# A nanobody against an HPt domain-containing protein

A single helical glutamate accepts hydrogen bonds from a whole stretch of nanobody backbone. It belongs to the target, an HPt domain-containing protein from Pasteurellaceae, and lies on an acidic surface beside the N-terminus of the chain shown, which may be one domain of that protein. All structures here are computed, and every change in binding is a prediction rather than a measurement.

Target sequence: MEYNMNKYEALGRYVEAKEELEKLQRTREIFAVKMSEQVHSLQGKGAKNLQRIASEMAETLEKFNECNEKCADLVEQVNEYAEICGRLKVS

Starting nanobody: QLQLVESGGGLVQAGGSMRLSCAASGTRLNLALGWHRQAPGKQRELVAKIKVVFTDYDDSVKGRFTISRDNTKNTVYLQMNSLKVEDTAVYYCAASRPGGRSFAYWGQGTQVTVSS

Co-folded model of the target and the binder:
Amino acid sequence: MEYNMNKYEALGRYVEAKEELEKLQRTREIFAVKMSEQVHSLQGKGAKNLQRIASEMAETLEKFNECNEKCADLVEQVNEYAEICGRLKVS
Amino acid sequence: QLQLVESGGGLVQAGGSMRLSCAASGTRLNLALGWHRQAPGKQRELVAKIKVVFTDYDDSVKGRFTISRDNTKNTVYLQMNSLKVEDTAVYYCAASRPGGRSFAYWGQGTQVTVSS
Repeated sequence: MEYNMNKYEALGRYVEAKEELEKLQRTREIFAVKMSEQVHSLQGKGAKNLQRIASEMAETLEKFNECNEKCADLVEQVNEYAEICGRLKVS
Repeated sequence: QLQLVESGGGLVQAGGSMRLSCAASGTRLNLALGWHRQAPGKQRELVAKIKVVFTDYDDSVKGRFTISRDNTKNTVYLQMNSLKVEDTAVYYCAASRPGGRSFAYWGQGTQVTVSS
């Protein structure tokens, strides 16, 4: 494993990446909460409403997945910078 | 959808140099990128990879090959110096899924032929 980046540059990039990760984690949680609400809204509904709610849930899940993929990329970034600058890694 | 396009292959004399390029198009800038090669009758093998800034090389190419990336162009390069006949192979650009440990996306390959 080799790299060409000093500790001060890595620290700046670590902070920036970690802040963006935290923002995306909050967004991901918003989608998780929305899906929980959508699941509860399935109770006592007729077929037409269930079809609509299910379609909305699929859209919300897609957004959750996209957000989660961005989080996974940022975790890799944070952890490489953390190794260079001596900060804690994330998961 | 991610697309990988290799360029730069061809014929070169032993001891020569060559640079391969791979343009990654799509929505992602931080994929792990790498180069693999497959010689006739052999299994495809990892040559070099780069994640964000960390690089790894196969022992047979250390000191001769250098992987680098340009995040503004989402392009990865393989600079090959001191080429040997045994470096002859089809070279493939590859990318991982987000957070993934394995390469999931592959280019069509470019032939590198090293003559004595």

Numbering is sequential along each chain and follows no antibody scheme. The glutamate is the target's Glu80, and its partners are Val52, Val53 and Phe54 in the nanobody's CDR2. Nearby, binder Thr55 pairs its backbone with that of target Glu2, while binder Lys51 and Arg28 form salt bridges with target Glu76 and Glu69, respectively.

Each trial makes one replacement in the template, the best design so far, and is judged against it.

## CDR2 and CDR3 along the acidic helix

Trial 1 makes V52M in CDR2 and scores far below the template. Valine rests against the target's Glu76, Gln77 and Glu80, whereas with methionine the nanobody cannot be placed reliably. The longer side chain may not fit so close to the helix.

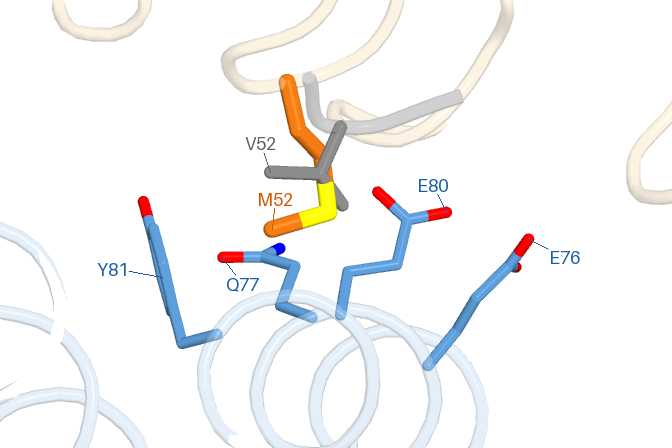
V52M, with the old side chain in gray, the new one in orange, and target Glu76, Gln77, Glu80 and Tyr81 in blue. Each close-up shows one of several predicted models, with close polar atoms joined by dashes; some don't hold up in repeat predictions, and the text doesn't count them.

In trial 2, P98L in CDR3 is predicted to be helpful. Proline only grazes target Asp73, but leucine lies against both Asp73 and Glu76, and binder Lys51 gains packing against Glu76. Acidic side chains have nonpolar carbons behind their charged tips, which leucine probably covers better. Leu98 joins the template.

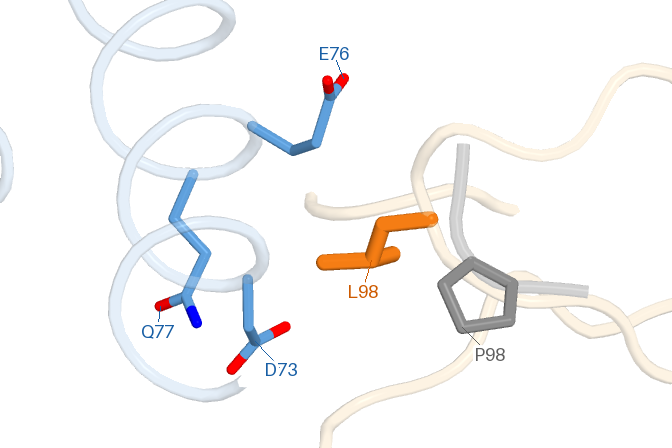
P98L beside target Asp73, Glu76 and Gln77, with the old binder laid onto the new pose.

## CDR2 between the helix and the N-terminus

With V52N, trial 3, the modelled interface deteriorates sharply. The template's Val52 now touches target Gln77, Glu80 and Tyr81, while the variant yields no dependable complex. Asparagine is close to valine in size, so its polarity or shape is a likelier problem than bulk.

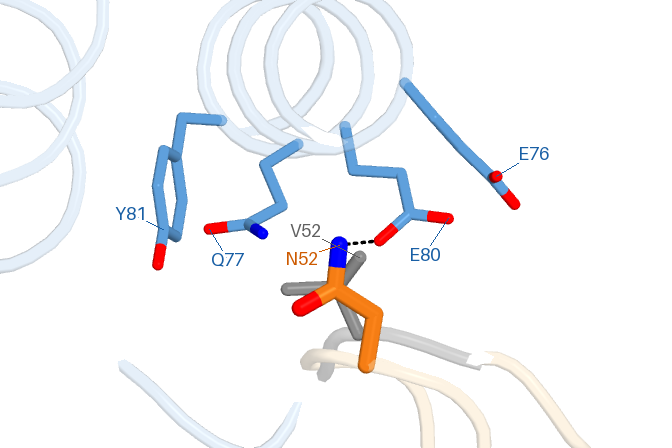
V52N among target Glu76, Gln77, Glu80 and Tyr81.

Trial 4, V52H, is far inferior by the score. Valine's helix contacts again give way to an uncertain binding mode. A larger, polar ring plausibly suits this space poorly, though no reliable contacts confirm it.

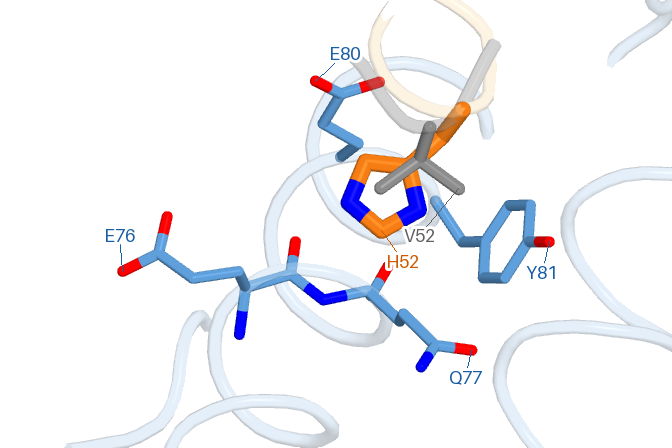
V52H near target Gln77, Glu80 and Tyr81, with the variant laid onto the earlier design's pose.

Trial 5 introduces F54R, and predicted affinity is much lower. Phenylalanine spans two parts of the target, touching Met1 and Tyr3 at the N-terminus and Glu80, Glu83 and Ile84 on the helix. Arginine leaves the nanobody without a convincing placement, which suggests that complementary charge cannot substitute for the ring's packing.

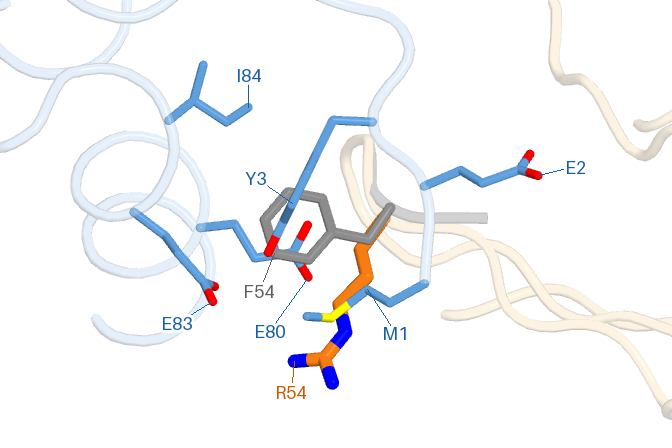
F54R with target Met1, Tyr3, Glu80, Glu83 and Ile84.

In trial 6, T55I scores above the template. Both residues pair with the backbone of target Glu2, but isoleucine trades threonine's side-chain hydrogen bond for packing against that residue. Nonpolar contact seems worth more here, perhaps because water can satisfy a hydroxyl equally well. Ile55 is carried forward.

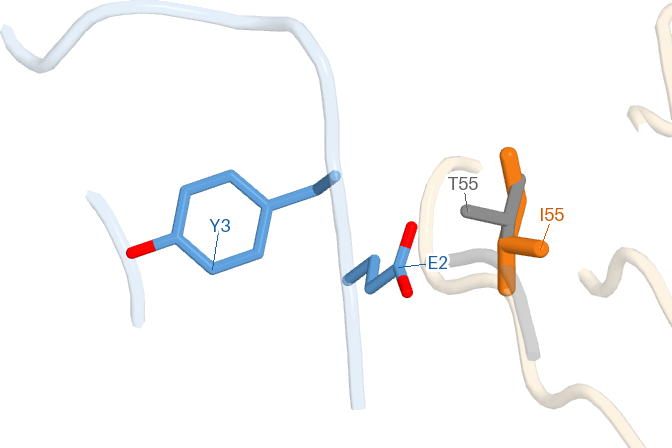
T55I beside target Glu2 and Tyr3.

I55S, in trial 7, is predicted to be harmful. Serine keeps the backbone pairing and restores a side-chain hydrogen bond to the backbone of target Glu2, but gives up the packing. This supports the reading of trial 6, and isoleucine stays.

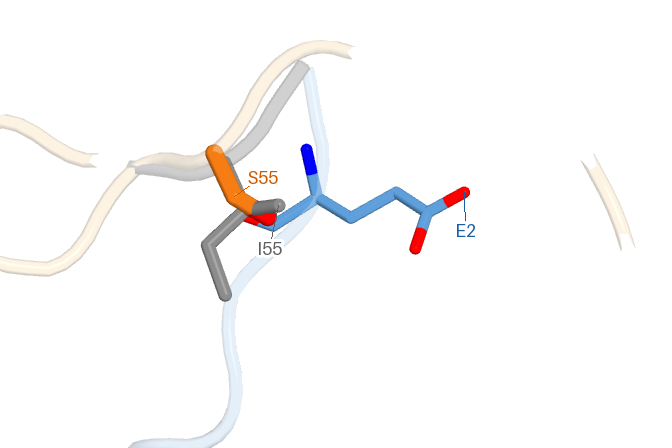
I55S next to target Glu2.

Trial 8 makes K51V, and the modelled interface deteriorates greatly. Lysine lies along target Glu76 and Glu80 and forms a salt bridge with Glu76. Valine has neither the reach nor the charge, which may be why the variant has no trustworthy bound arrangement.

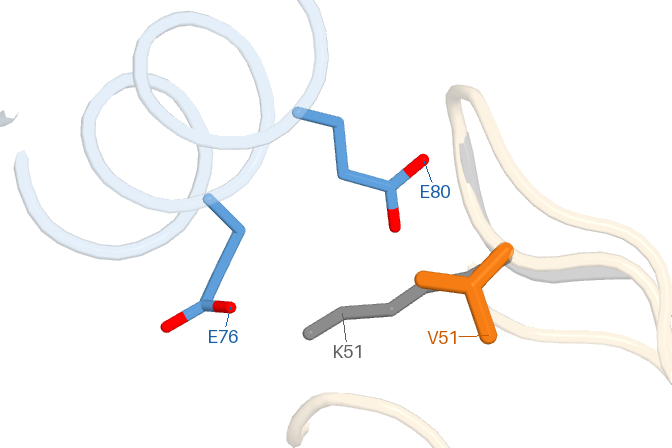
K51V near target Glu76 and Glu80, with the variant laid onto the earlier design's pose.

## The helix around Asp73 and Ile84

With G99S in CDR3, trial 9, the modelled interface improves. Glycine hardly reaches target Glu76, whereas serine settles against Ala72 and Asp73 and hydrogen-bonds to Asp73 through both backbone and hydroxyl. Binder Arg97 also gains packing against Asp73, so the small polar side chain appears to help seat the loop. Ser99 enters the template.

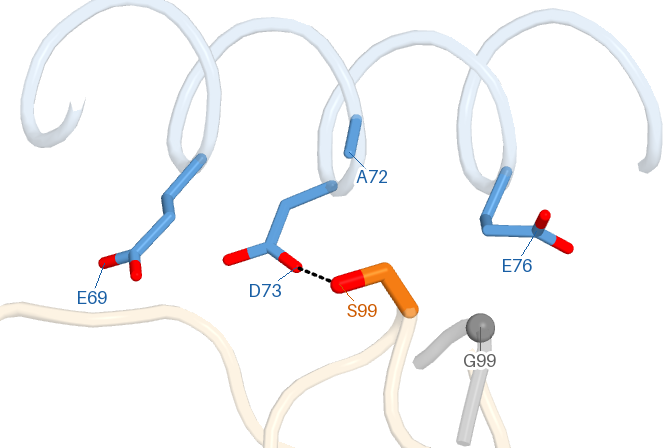
G99S with target Glu69, Ala72, Asp73 and Glu76.

Trial 10, F54L, scores far below the template. Leucine retains the contacts with target Met1, Tyr3 and Glu80 but loses Glu83 and Ile84. Binder Val53 picks up Ile84 without making good the loss. Hydrophobicity alone seems insufficient without the reach of the ring.

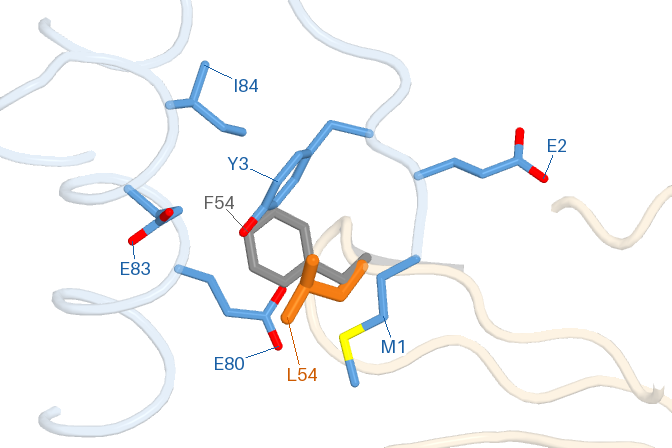
F54L with target Met1, Tyr3, Glu80, Glu83 and Ile84.

In trial 11, R97T in CDR3 lowers predicted affinity. Arginine lies against target Glu69 and Asp73, forms salt bridges with both, and hydrogen-bonds to the Glu69 backbone. Threonine makes no lasting contact, and binder Ser99 loses its packing against Ala72 and its backbone bond to Asp73. Positions 97 and 99 appear to support each other.

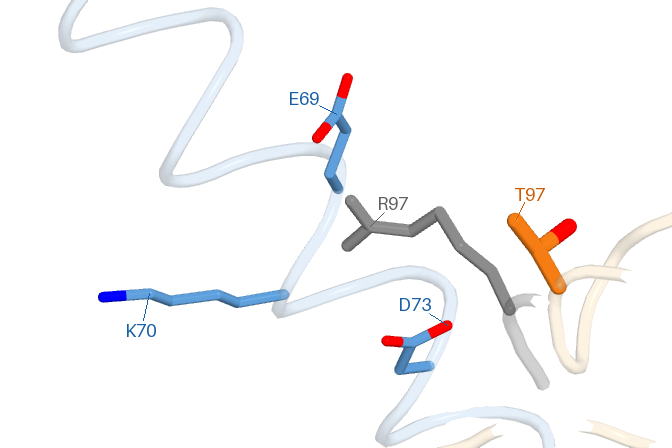
R97T facing target Glu69, Lys70 and Asp73.

R97H, trial 12, is inferior by the score. Histidine merely brushes target Asp73, and the salt bridges disappear. Binder Leu98 gains contact with target Gln77, but Ser99 loses its packing against Asp73. Shorter and mostly uncharged, histidine probably cannot span the two carboxylates.

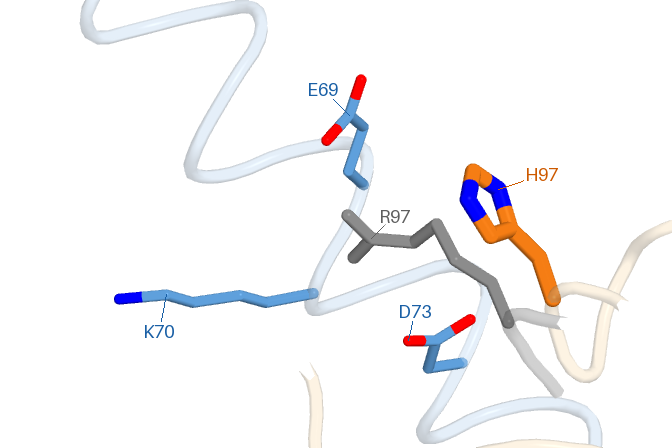
R97H facing target Glu69, Lys70 and Asp73.

In trial 13, F54K is predicted to be very harmful. Lysine keeps target Met1, Tyr3 and Glu80 and adds a salt bridge with Glu83, while binder Val53 gains a backbone bond to target Asn4 and contact with Ile84. As with leucine, however, position 54 loses its packing against Glu83 and Ile84, which apparently outweighs these gains.

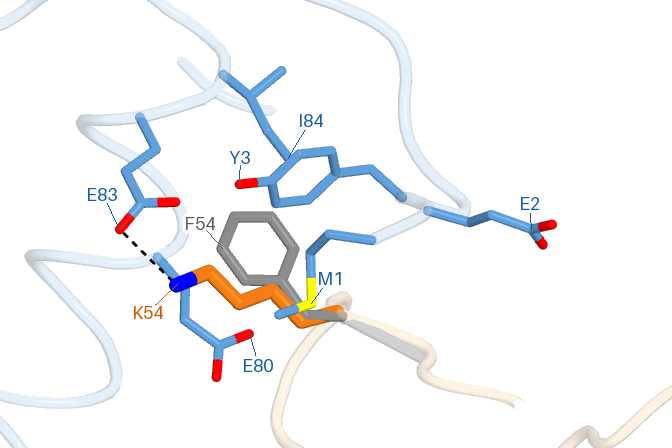
F54K with target Met1, Tyr3, Glu80, Glu83 and Ile84.

## The target's carboxylates and their neighbors

Trial 14 makes K51R, and predicted affinity is much lower. Arginine forms salt bridges with both target Glu76 and Glu80, but lysine's packing against them is gone. Binder Val53 newly touches target Tyr3, Tyr81 and Ile84, hinting that the bulkier guanidinium shifts the loop. Conserving a charge need not conserve the fit.

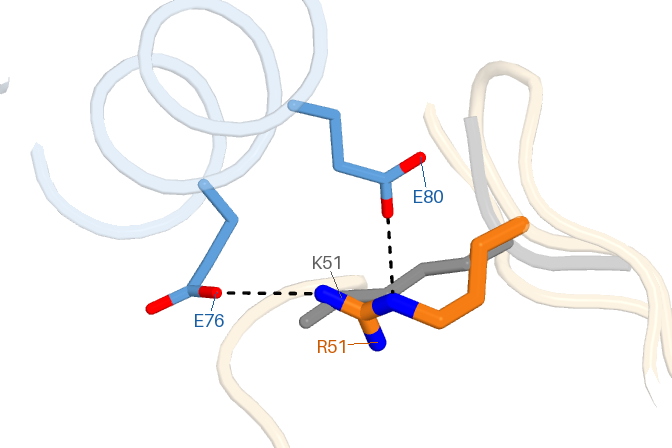
K51R beside target Glu76 and Glu80.

I55L, in trial 15, scores about level with the template. Leucine preserves both the backbone pairing and the packing against target Glu2, so the exact branching seems unimportant here. The template keeps isoleucine.

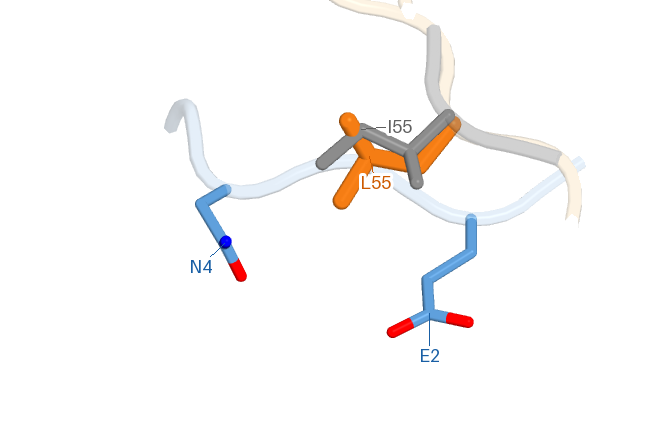
I55L near target Glu2 and Asn4.

With V52F, trial 16, the modelled interface deteriorates severely. Phenylalanine still touches target Gln77 and Tyr81 but loses valine's packing and backbone bond with Glu80. Binder Val53 trades packing against target Met5 for Glu80, binder Asp56 engages target Met1, and binder Arg97 and Ser99 lose packing against target Asp73. The ring probably pushes CDR2 out of position, with effects that reach CDR3.

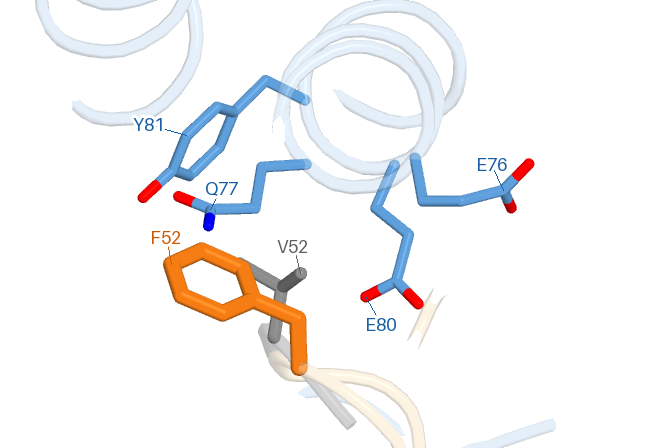
V52F among target Glu76, Gln77, Glu80 and Tyr81.

Trial 17, S99D, scores below the template. Aspartate touches target Glu76 and abandons serine's contacts with Ala72 and Asp73. Binder Arg97 also loses its hold on Asp73 and its bond to the Glu69 backbone. The likely cause is that a hydrogen-bond donor has become a negative charge facing an acidic surface.

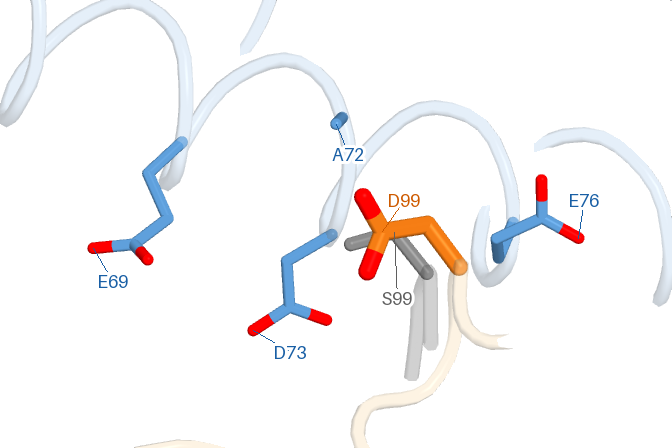
S99D with target Glu69, Ala72, Asp73 and Glu76.

In trial 18, V53T is far inferior by the score. Threonine keeps valine's contact with target Met5 and its backbone bond to Glu80, adding a hydroxyl bond to Glu80 and packing against Tyr81 and Ile84. Binder Lys51 gains a salt bridge with Glu80 but loses packing against Glu76, and binder Ile55 loses packing against Glu2. These mixed changes do not readily explain so large a decline.

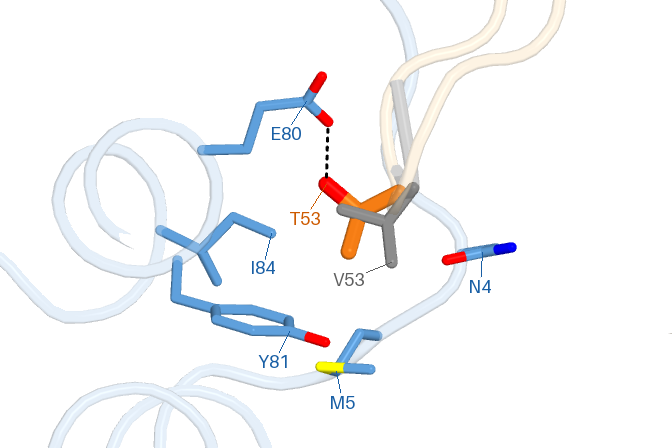
V53T with target Met5, Glu80, Tyr81 and Ile84.

## The whole interface

The best design carries P98L, T55I and G99S. It scores far above the starting nanobody, and its interface is modelled with confidence.

Final nanobody: QLQLVESGGGLVQAGGSMRLSCAASGTRLNLALGWHRQAPGKQRELVAKIKVVFIDYDDSVKGRFTISRDNTKNTVYLQMNSLKVEDTAVYYCAASRLSGRSFAYWGQGTQVTVSS

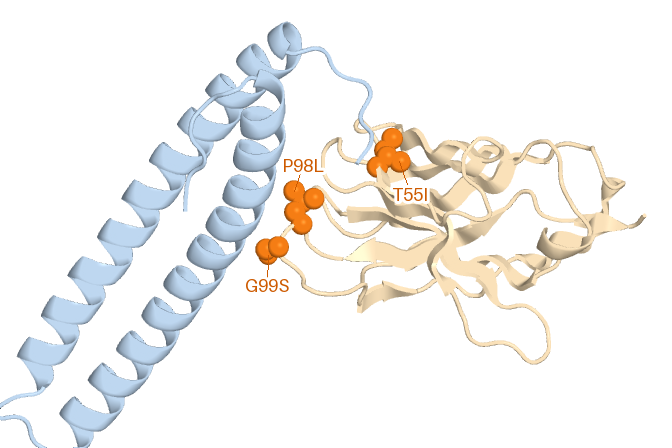
The final complex, with the target in pale blue, the binder in pale orange, and the side chains from T55I, P98L and G99S as orange spheres.

The predictions favor a CDR2 whose backbone bonds to the target's Glu80 and Glu2, surrounded by closely fitting side chains. On the binder, that means lysine at 51 for both packing and charge, small nonpolar valines at 52 and 53, and phenylalanine at 54 to link the target's N-terminus with its helix. At 55, an aliphatic residue, isoleucine or leucine, is preferred to a hydroxyl.

In CDR3, they favor a group centered on target Asp73: arginine at 97 to bridge it with Glu69, leucine at 98 to cover it and Glu76, and serine at 99 to donate hydrogen bonds.

They argue against bulk or polarity at 52, a hydroxyl at 53, loss of the ring at 54, valine or arginine at 51, shorter uncharged residues at 97, and negative charge at 99. Even on this acidic target, an added salt bridge is predicted to be a poor exchange for close packing.